Designing a minibinder against a DUF4177 domain-containing protein

A helical methionine, its flexible, sulfur-containing side chain surrounded by nonpolar binder residues, is the landmark of this site. It belongs to the target, a DUF4177 domain-containing protein from Anaerolineae, and the sequence here may be just one domain of that protein. All structures and changes in binding are computed, not measured.

Target sequence: MARRWEYCLLACTPMTGLDDEGVRCAYQIIGPEGSTTSELYVKESLPLVAIERLLNMLGADGWELVAYDTTTNRGVFKREKA

Starting design, an 80-residue minibinder: SKKRKEKLLDIAFEIFFAGADASPDGKFSKKLVLEAIDEFDFEPEYKDFKESLKEAIKSIKTSSLLEANQQLTNFVRQYQ

In silico complex, binder last:
């Protein structure tokens, strides 16, 4: 049985919400089925919390982090193809 | 308005993550999110939103938290 890998790219931009009421992360995921753009909202003061939640949600879908660039907030993930 | 929409997003995602944090396998669970909706103290002006949110959660057909999050974001942004 031959194993196959698929990949996705993440780009995210953490930002404060309106009137500093939380942290938002605008993100784009470019994967095998195309590109998705959305945002994540958290009620925390640290932008890293939004990134951490986003990474964990990808992990729950089986995506393994291959590399992450903390300067640009871009990551590469892989997952075994069914 | 923009400020009202942001408040609705804050409510929706506080509830969503309460359900997600309760999930033992890290997957999206309608049951856990619906329970979180029932436990959240909605101000009277958001009672119609509460019922619409329940219907939106019931309509989600994925176990992916990421996909459910995206569908919920779209719902709230289009909500009048």
């Amino acid at each position: 049985m031959a194993r196959r890998w698929e990949y996705c790219l993440l780009a995210c931009t953490p930002m404060t919400g309106l009137d500093d009421e939380g942290v938002r992360c605008a993100y784009q995921i470019i994967g095998p089925e195309g590109s998705t753009t959305s945002e994540l909202y958290v009620k925390e003061s640290l932008p890293l919390v939004a990134i951490e939640r986003l990474l964990n949600m990808l992990g729950a879908d089986g995506w393994e982090l291959v590399a992450y660039d903390t300067t640009t907030n871009r990551g590469v993930f892989k997952r075994e193809k069914a | 308005s923009k400020k009202r929409k942001e408040k609705l997003l804050d409510i929706a995602f506080e509830i969503f993550f309460a359900g997600a944090d309760a999930s033992p396998d890290g997957k999206f669970s309608k049951k856990l999110v619906l329970e979180a909706i029932d436990e959240f103290d909605f101000e009277p002006e958001y009672k119609d939103f509460k019922e619409s949110l329940k219907e939106a959660i019931k309509s989600i057909k994925t176990s992916s938290l990421l996909e459910a999050n995206q569908q919920l974001t779209n719902f709230v942004r289009q909500y009048q």

That methionine, Met57, shares the helical part of the site with Arg53, Leu58, Ala60 and Asp61. The target's strands supply Arg24, Tyr27, Ile29, Thr36 and the stretch from Ser38 to Tyr41, and a loop adds Leu18. The binder meets this surface mainly with helices 1 and 4. Each candidate is a mutant of the baseline, meaning the best binder design so far, and is compared with it.

Can you tell whether L65Y is predicted to improve or worsen binding? It is predicted to worsen it, so the baseline stands. The binder's Leu65, on helix 4, rests against the target's Met57, and tyrosine does too. Elsewhere, however, the binder loses its contacts with the target's Arg24, Ala60 and Tyr27, which suggests that fitting the large ring shifts the whole binder.

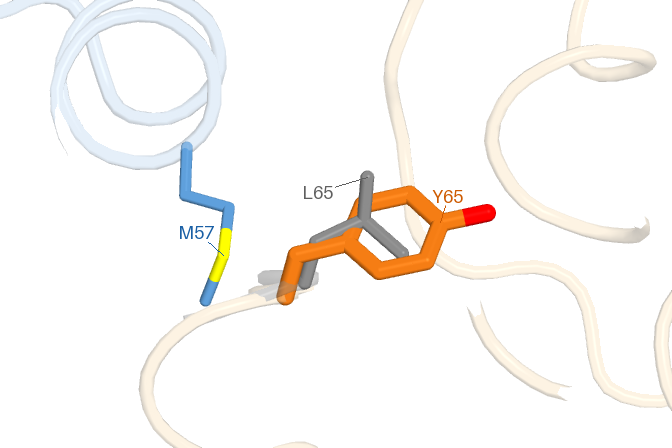
L65Y beside the target's Met57, with the old side chain in gray, the new one in orange and the target in blue. Throughout, dashed lines are the polar contacts of just the one model drawn; the text follows the consensus of the predictions, so the two can differ.

Would the candidate with E6A and R77Q be predicted to bind less well than the baseline? No, comparable binding is predicted, and neither mutation is kept. On helix 1, alanine retains the contact with the target's Leu18 but gives up a salt bridge to its Arg24. On helix 4, glutamine turns a salt bridge with the target's Glu39 into a hydrogen bond. Neither charge pair appears essential.

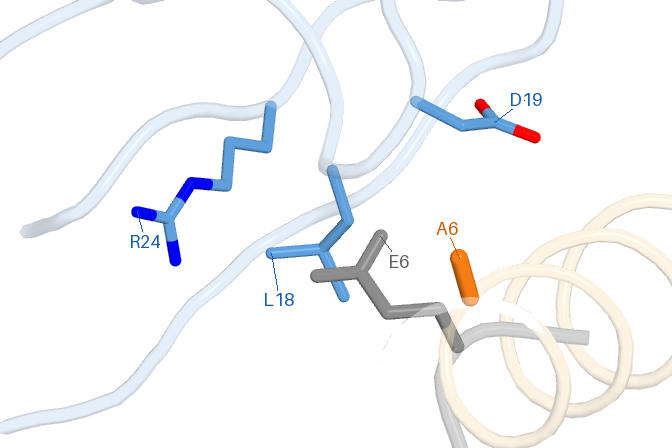
E6A with the target's Leu18, Asp19 and Arg24.

Might the L66S candidate be expected to bind more poorly? Yes, far poorer binding is expected, and leucine stays. From helix 4, the binder's Leu66 nestles among the target's Tyr27, Ile29, Met57 and Leu58, where strand meets helix. With serine, the binder cannot be placed reliably on the target. A small polar side chain probably leaves this hydrophobic patch unfilled, removing an anchor.

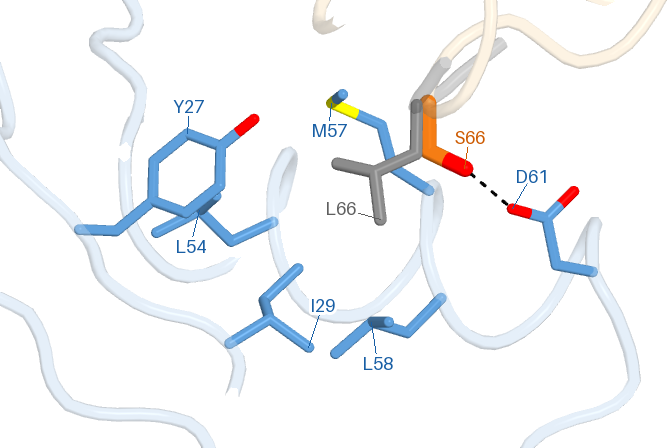
L66S among the target's Tyr27, Ile29, Met57 and Leu58.

Are E6L and D10N together predicted to improve or worsen binding? They are predicted to improve it, and this candidate becomes the baseline. On helix 1, the binder's Leu6 keeps touching the target's Leu18 but loses the salt bridge to its Arg24. The binder's Asp10 sits near the target's equally negative Glu21, whereas Asn10 hydrogen bonds to it. Relief of that repulsion and a better nonpolar match for Leu18 are both plausible causes, and the paired change does not separate them.

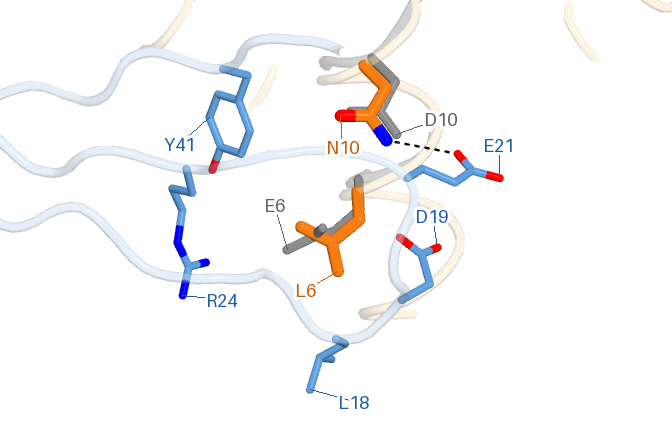
E6L and D10N near the target's Leu18, Glu21 and Arg24.

Would weaker binding be predicted for L6M? No, about the same is predicted, so the binder keeps Leu6. Leucine lies against the target's Leu18, while the more flexible methionine reaches its Tyr41. One nonpolar contact seems to stand in for the other.

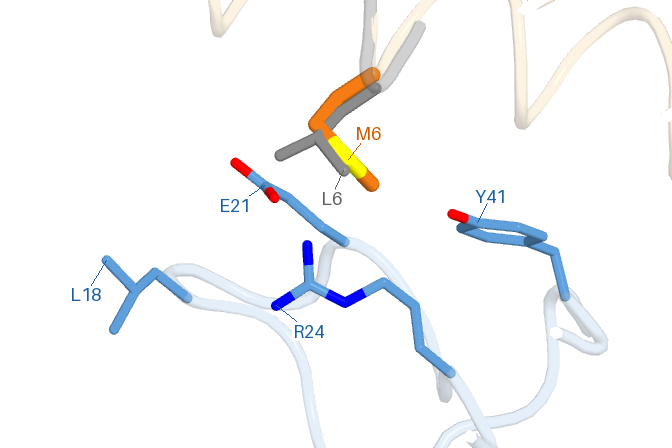
L6M with the target's Leu18, Glu21, Arg24 and Tyr41.

Might the F13Y candidate be expected to bind more poorly? Yes, poorer binding is expected, and the mutation is dropped. The binder's Phe13, on helix 1, leans on the target's Tyr41. Tyrosine keeps that contact, also touches the target's Glu39 and Leu40, and hydrogen bonds to the Glu39 backbone, while the binder's Thr73 gains a bond to the target's Ser38. In exchange, the binder's Leu9 and Arg77 lose close packing with Tyr41 and Glu39, respectively. These contacts do not clearly explain the result, though accommodating a hydroxyl on a rigid ring may strain the fit.

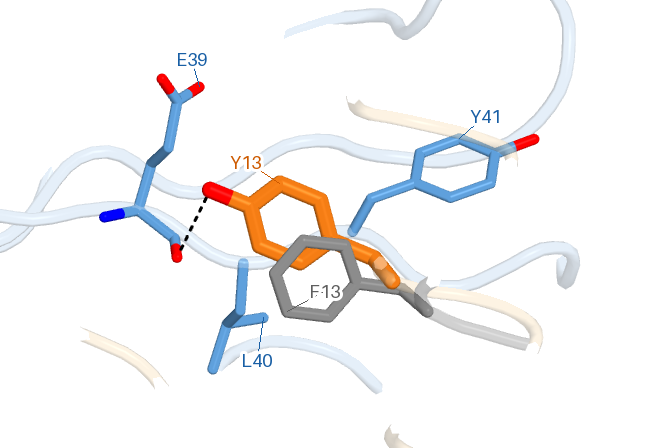
F13Y alongside the target's Glu39, Leu40 and Tyr41.

Can you tell whether L9M improves or worsens predicted binding? Neither; it looks neutral in the prediction and is not kept. Methionine at this helix 1 position meets the target's Tyr41 as leucine does, consistent with their similar size and hydrophobicity. The binder's Leu66 slips away from the target's Tyr27 at no evident cost.

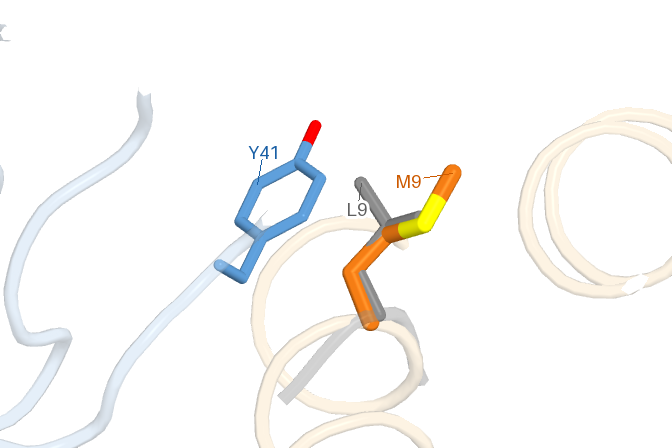
L9M next to the target's Tyr41.

Would the D21S candidate be predicted to bind less well than the baseline? Yes, much weaker binding is predicted, and aspartate is retained. The binder's Asp21, on helix 1, forms a salt bridge with the target's Arg53. Serine is shorter and uncharged, and no dependable model of the complex emerges with it. A hydroxyl is apparently no substitute for a carboxylate opposite this arginine.

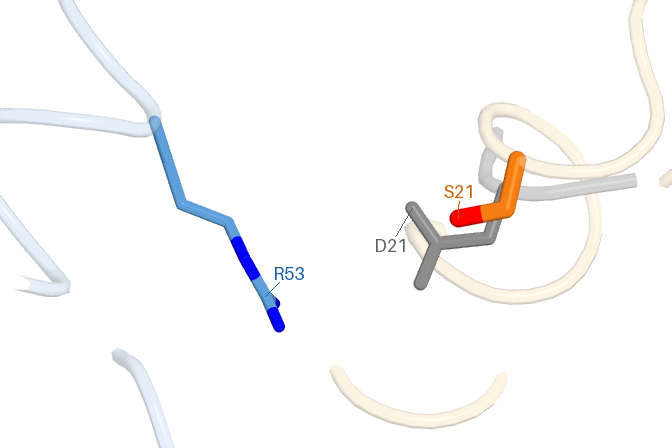
D21S with the target's Arg53.

Might D21A be expected to weaken binding? Yes, far weaker binding is expected, and the baseline is unchanged. Alanine suits a helix but cannot pair with the target's Arg53, and the binder's placement is again uncertain. Since a polar and a nonpolar replacement fare alike, the lost salt bridge is the likely cause.

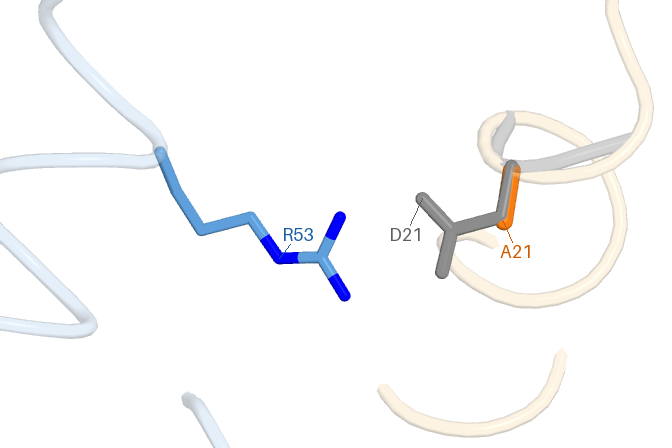
D21A, overlaid on the baseline's bound position, with the target's Arg53.

Is F13Q predicted to improve or worsen binding? It is predicted to improve it, and the mutation joins the baseline. Where phenylalanine touches the target's Tyr41, glutamine lies along both its Leu40 and Tyr41 and hydrogen bonds to its Glu39 backbone. Helix 1 resettles: the binder's Lys3 pairs with the target's Asp19, its Asn10 reaches Tyr41, and its Leu9 moves from Tyr41 to Glu39. The binder's Phe17 and Lys27 let go of the target's Leu40 and Ala60. Tyrosine also bonds to that backbone, so the advantage may lie in doing so with a slim, flexible side chain.

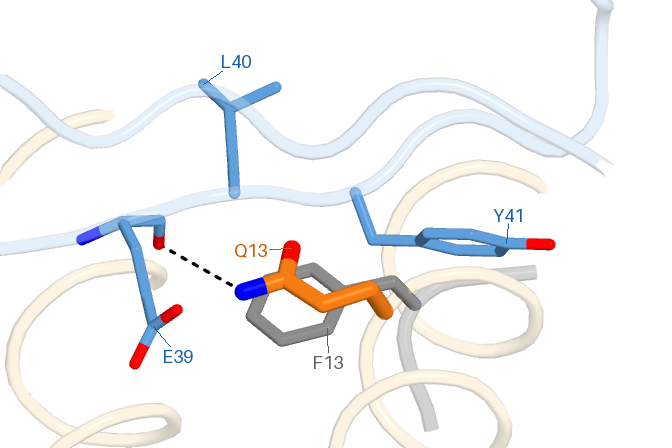
F13Q alongside the target's Glu39, Leu40 and Tyr41.

Would the L65P candidate be predicted to bind less well? No, comparable binding is predicted, and leucine remains. Proline preserves the contact with the target's Met57 and adds its Ala60. The binder's Phe17 regains the target's Leu40, while its Lys3, Leu9 and Gln70 lose contacts with the target's Asp19, Glu39 and Thr36. Proline often disrupts helices, but it is probably tolerated here because it sits at the start of helix 4, where the backbone needs no amide hydrogen for helical bonding.

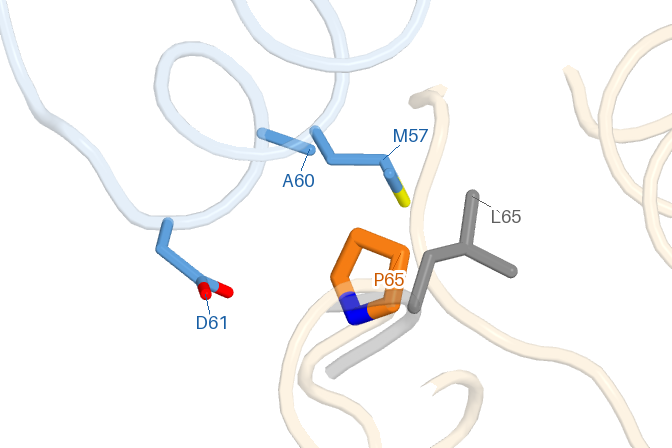
L65P with the target's Met57, Ala60 and Asp61.

Might the Q70Y candidate be expected to bind more poorly? No, binding is expected to be similar, and the mutation is not adopted. The binder's Gln70, on helix 4, hydrogen bonds to the target's Tyr27 and touches its Thr36. Tyrosine forgoes the bond and spreads over the target's Thr36 and Ser38, seemingly an even trade.

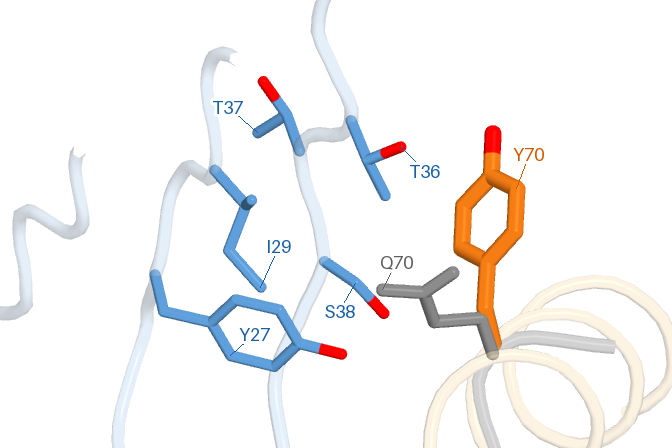
Q70Y near the target's Tyr27, Thr36 and Ser38.

Can you tell whether T73V is predicted to improve or worsen binding? It is predicted to improve it, giving a new baseline. The binder's Thr73, on helix 4, hydrogen bonds to the backbone of the target's Glu39, whereas valine, with a methyl in place of the hydroxyl, simply fits against that residue. The binder's Gln13 and Lys27 gain bonds to the backbones of the target's Tyr41 and Ala60, and its Phe17 meets the target's Leu40, though its Gln70 loses the bond to the target's Tyr27. A nonpolar group of the same shape may let the wider interface seat better.

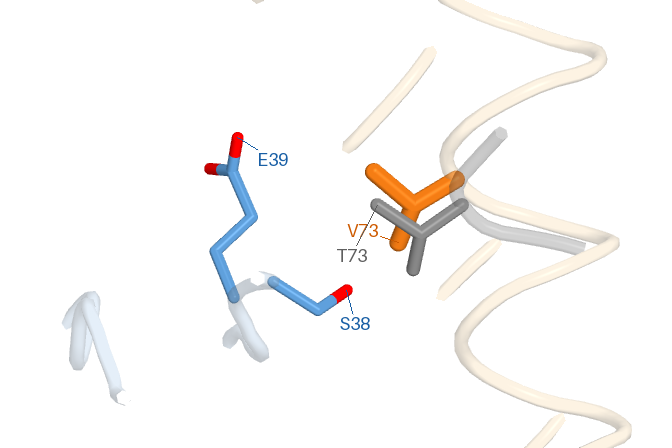
T73V beside the target's Ser38 and Glu39.

Would weaker binding be predicted for R77Y? No, little change is predicted, so arginine stays. The binder's Arg77, on helix 4, lies against the target's Glu39 and forms a salt bridge with it. Tyrosine stays in contact and offers a hydrogen bond instead. The binder's Asn10 also loses a bond that in this baseline goes to the target's Arg24. As with glutamine earlier, a neutral hydrogen-bonding partner appears sufficient for Glu39.

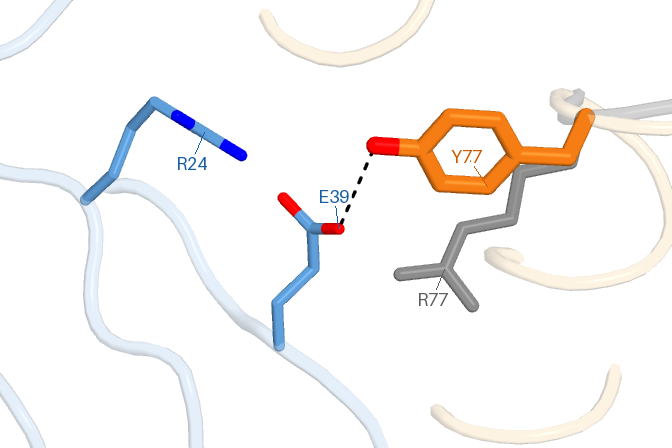
R77Y with the target's Arg24 and Glu39.

Might the K27T candidate be expected to bind more poorly? No, similar binding is expected, and the baseline holds. The binder's Lys27 reaches from a loop to hydrogen bond with the backbone of the target's Ala60, while the shorter threonine makes no lasting contact. That bond comes and goes among other candidates too, so it probably contributes little.

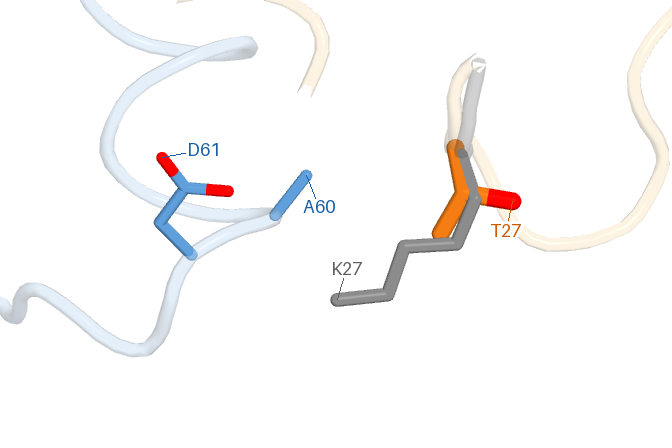
K27T with the target's Ala60 and Asp61.

Are N10F and Q13L together predicted to improve or worsen binding? They are predicted to worsen it greatly, and both are discarded. On helix 1, the binder's Asn10 hydrogen bonds to the target's Arg24 and touches the target's Tyr41, but phenylalanine only grazes them. Leucine at position 13 still contacts the target's Leu40 and Tyr41 but cannot make glutamine's bond to the Tyr41 backbone. The binder's Leu9 and Val73 also part from the target's Glu39, although new contacts form with the target's Lys43 and Ser38. Losing the amide hydrogen bonds is a plausible cause, but neither mutation can be blamed alone.

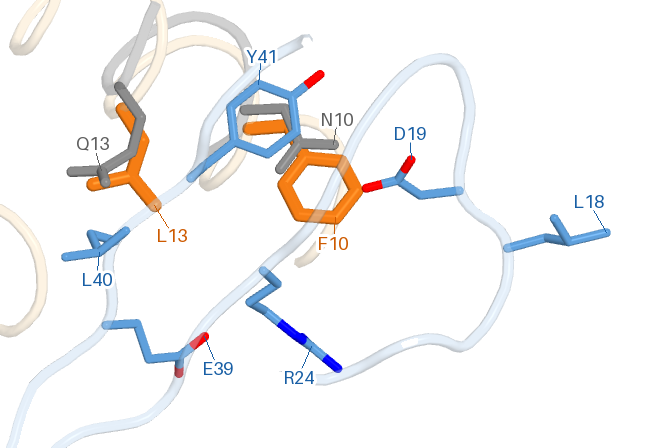
N10F and Q13L near the target's Arg24, Glu39, Leu40 and Tyr41.

Would the S64V candidate be predicted to bind less well than the baseline? Yes, weaker binding is predicted, and serine is kept. The binder's Ser64, in the loop just before helix 4, hydrogen bonds to the target's Asp61. Valine touches that aspartate but has no hydroxyl to offer it, which probably matters. Distant contacts also rearrange: the binder's Asn10 releases the target's Arg24 and Tyr41, and the binder's Arg77 approaches the like charge of Arg24.

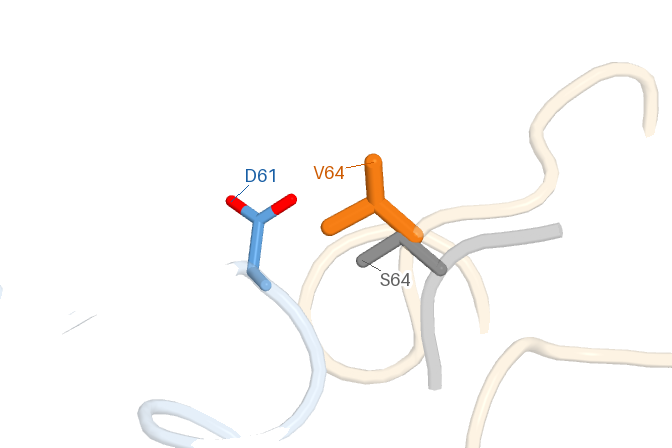
S64V next to the target's Asp61.

Might the S64K candidate be expected to bind more poorly? Yes, far poorer binding is expected, so serine again stays. Despite its positive charge, lysine merely rests against the target's Asp61, with no salt bridge to replace serine's hydrogen bond. Taken with valine, this suggests a need for a short, well-placed donor, although the contacts do not explain why lysine costs so much more.

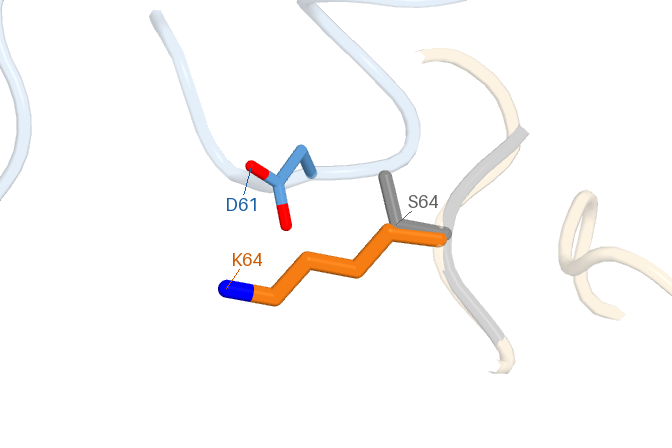
S64K next to the target's Asp61.

Can you tell whether L6K improves or worsens predicted binding? Neither; the prediction is neutral, and leucine is retained. The binder's Leu6 touches the target's Leu18 and Arg24 in this baseline, while lysine touches only Arg24. Along with the alanine and methionine candidates, this points to a permissive spot on helix 1.

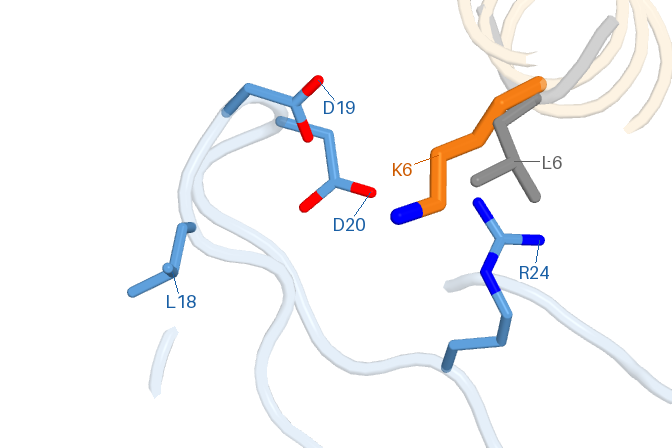
L6K with the target's Leu18, Asp19, Asp20 and Arg24.

The best design overall carries E6L, D10N, F13Q and T73V. It is predicted to bind far better than the starting design, and its interface is modelled with confidence.

Final design: SKKRKLKLLNIAQEIFFAGADASPDGKFSKKLVLEAIDEFDFEPEYKDFKESLKEAIKSIKTSSLLEANQQLVNFVRQYQ

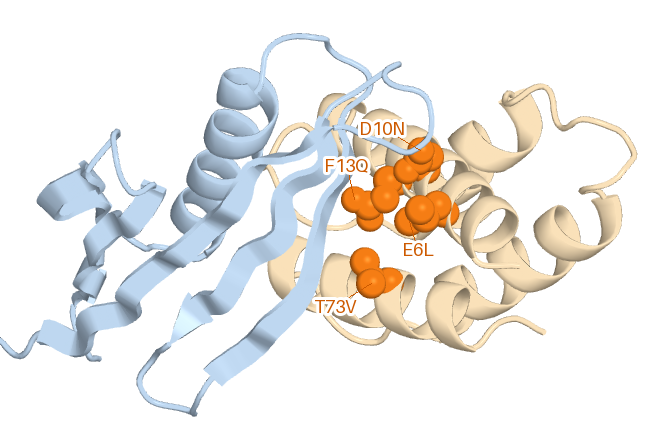
The final complex, with the target in pale blue, the binder in pale orange and the side chains that differ from the start as orange spheres.

Against this target, the predictions favor a hydrophobic anchor supported by specific polar contacts. The anchor is the binder's Leu66, set against the target's Ile29, Met57 and Leu58, with the binder's Phe17, never mutated here, and Leu65 also covering the methionine. The polar supports are a carboxylate at binder position 21 for the target's Arg53 and a small hydroxyl at position 64 for its Asp61. Along the target's strands, the favored combination is a neutral amide at binder position 10, a flexible glutamine at 13 that bonds to the target's backbone, and a compact nonpolar valine at 73 against the target's Glu39.

Binder positions 6, 9, 27, 70 and 77 leave more freedom, and 65 accepts proline. The predictions disfavor a small polar residue at 66, loss of the charge at 21, valine or lysine at 64, tyrosine at 13 or 65, and replacing the amides at 10 and 13 together with hydrophobic side chains.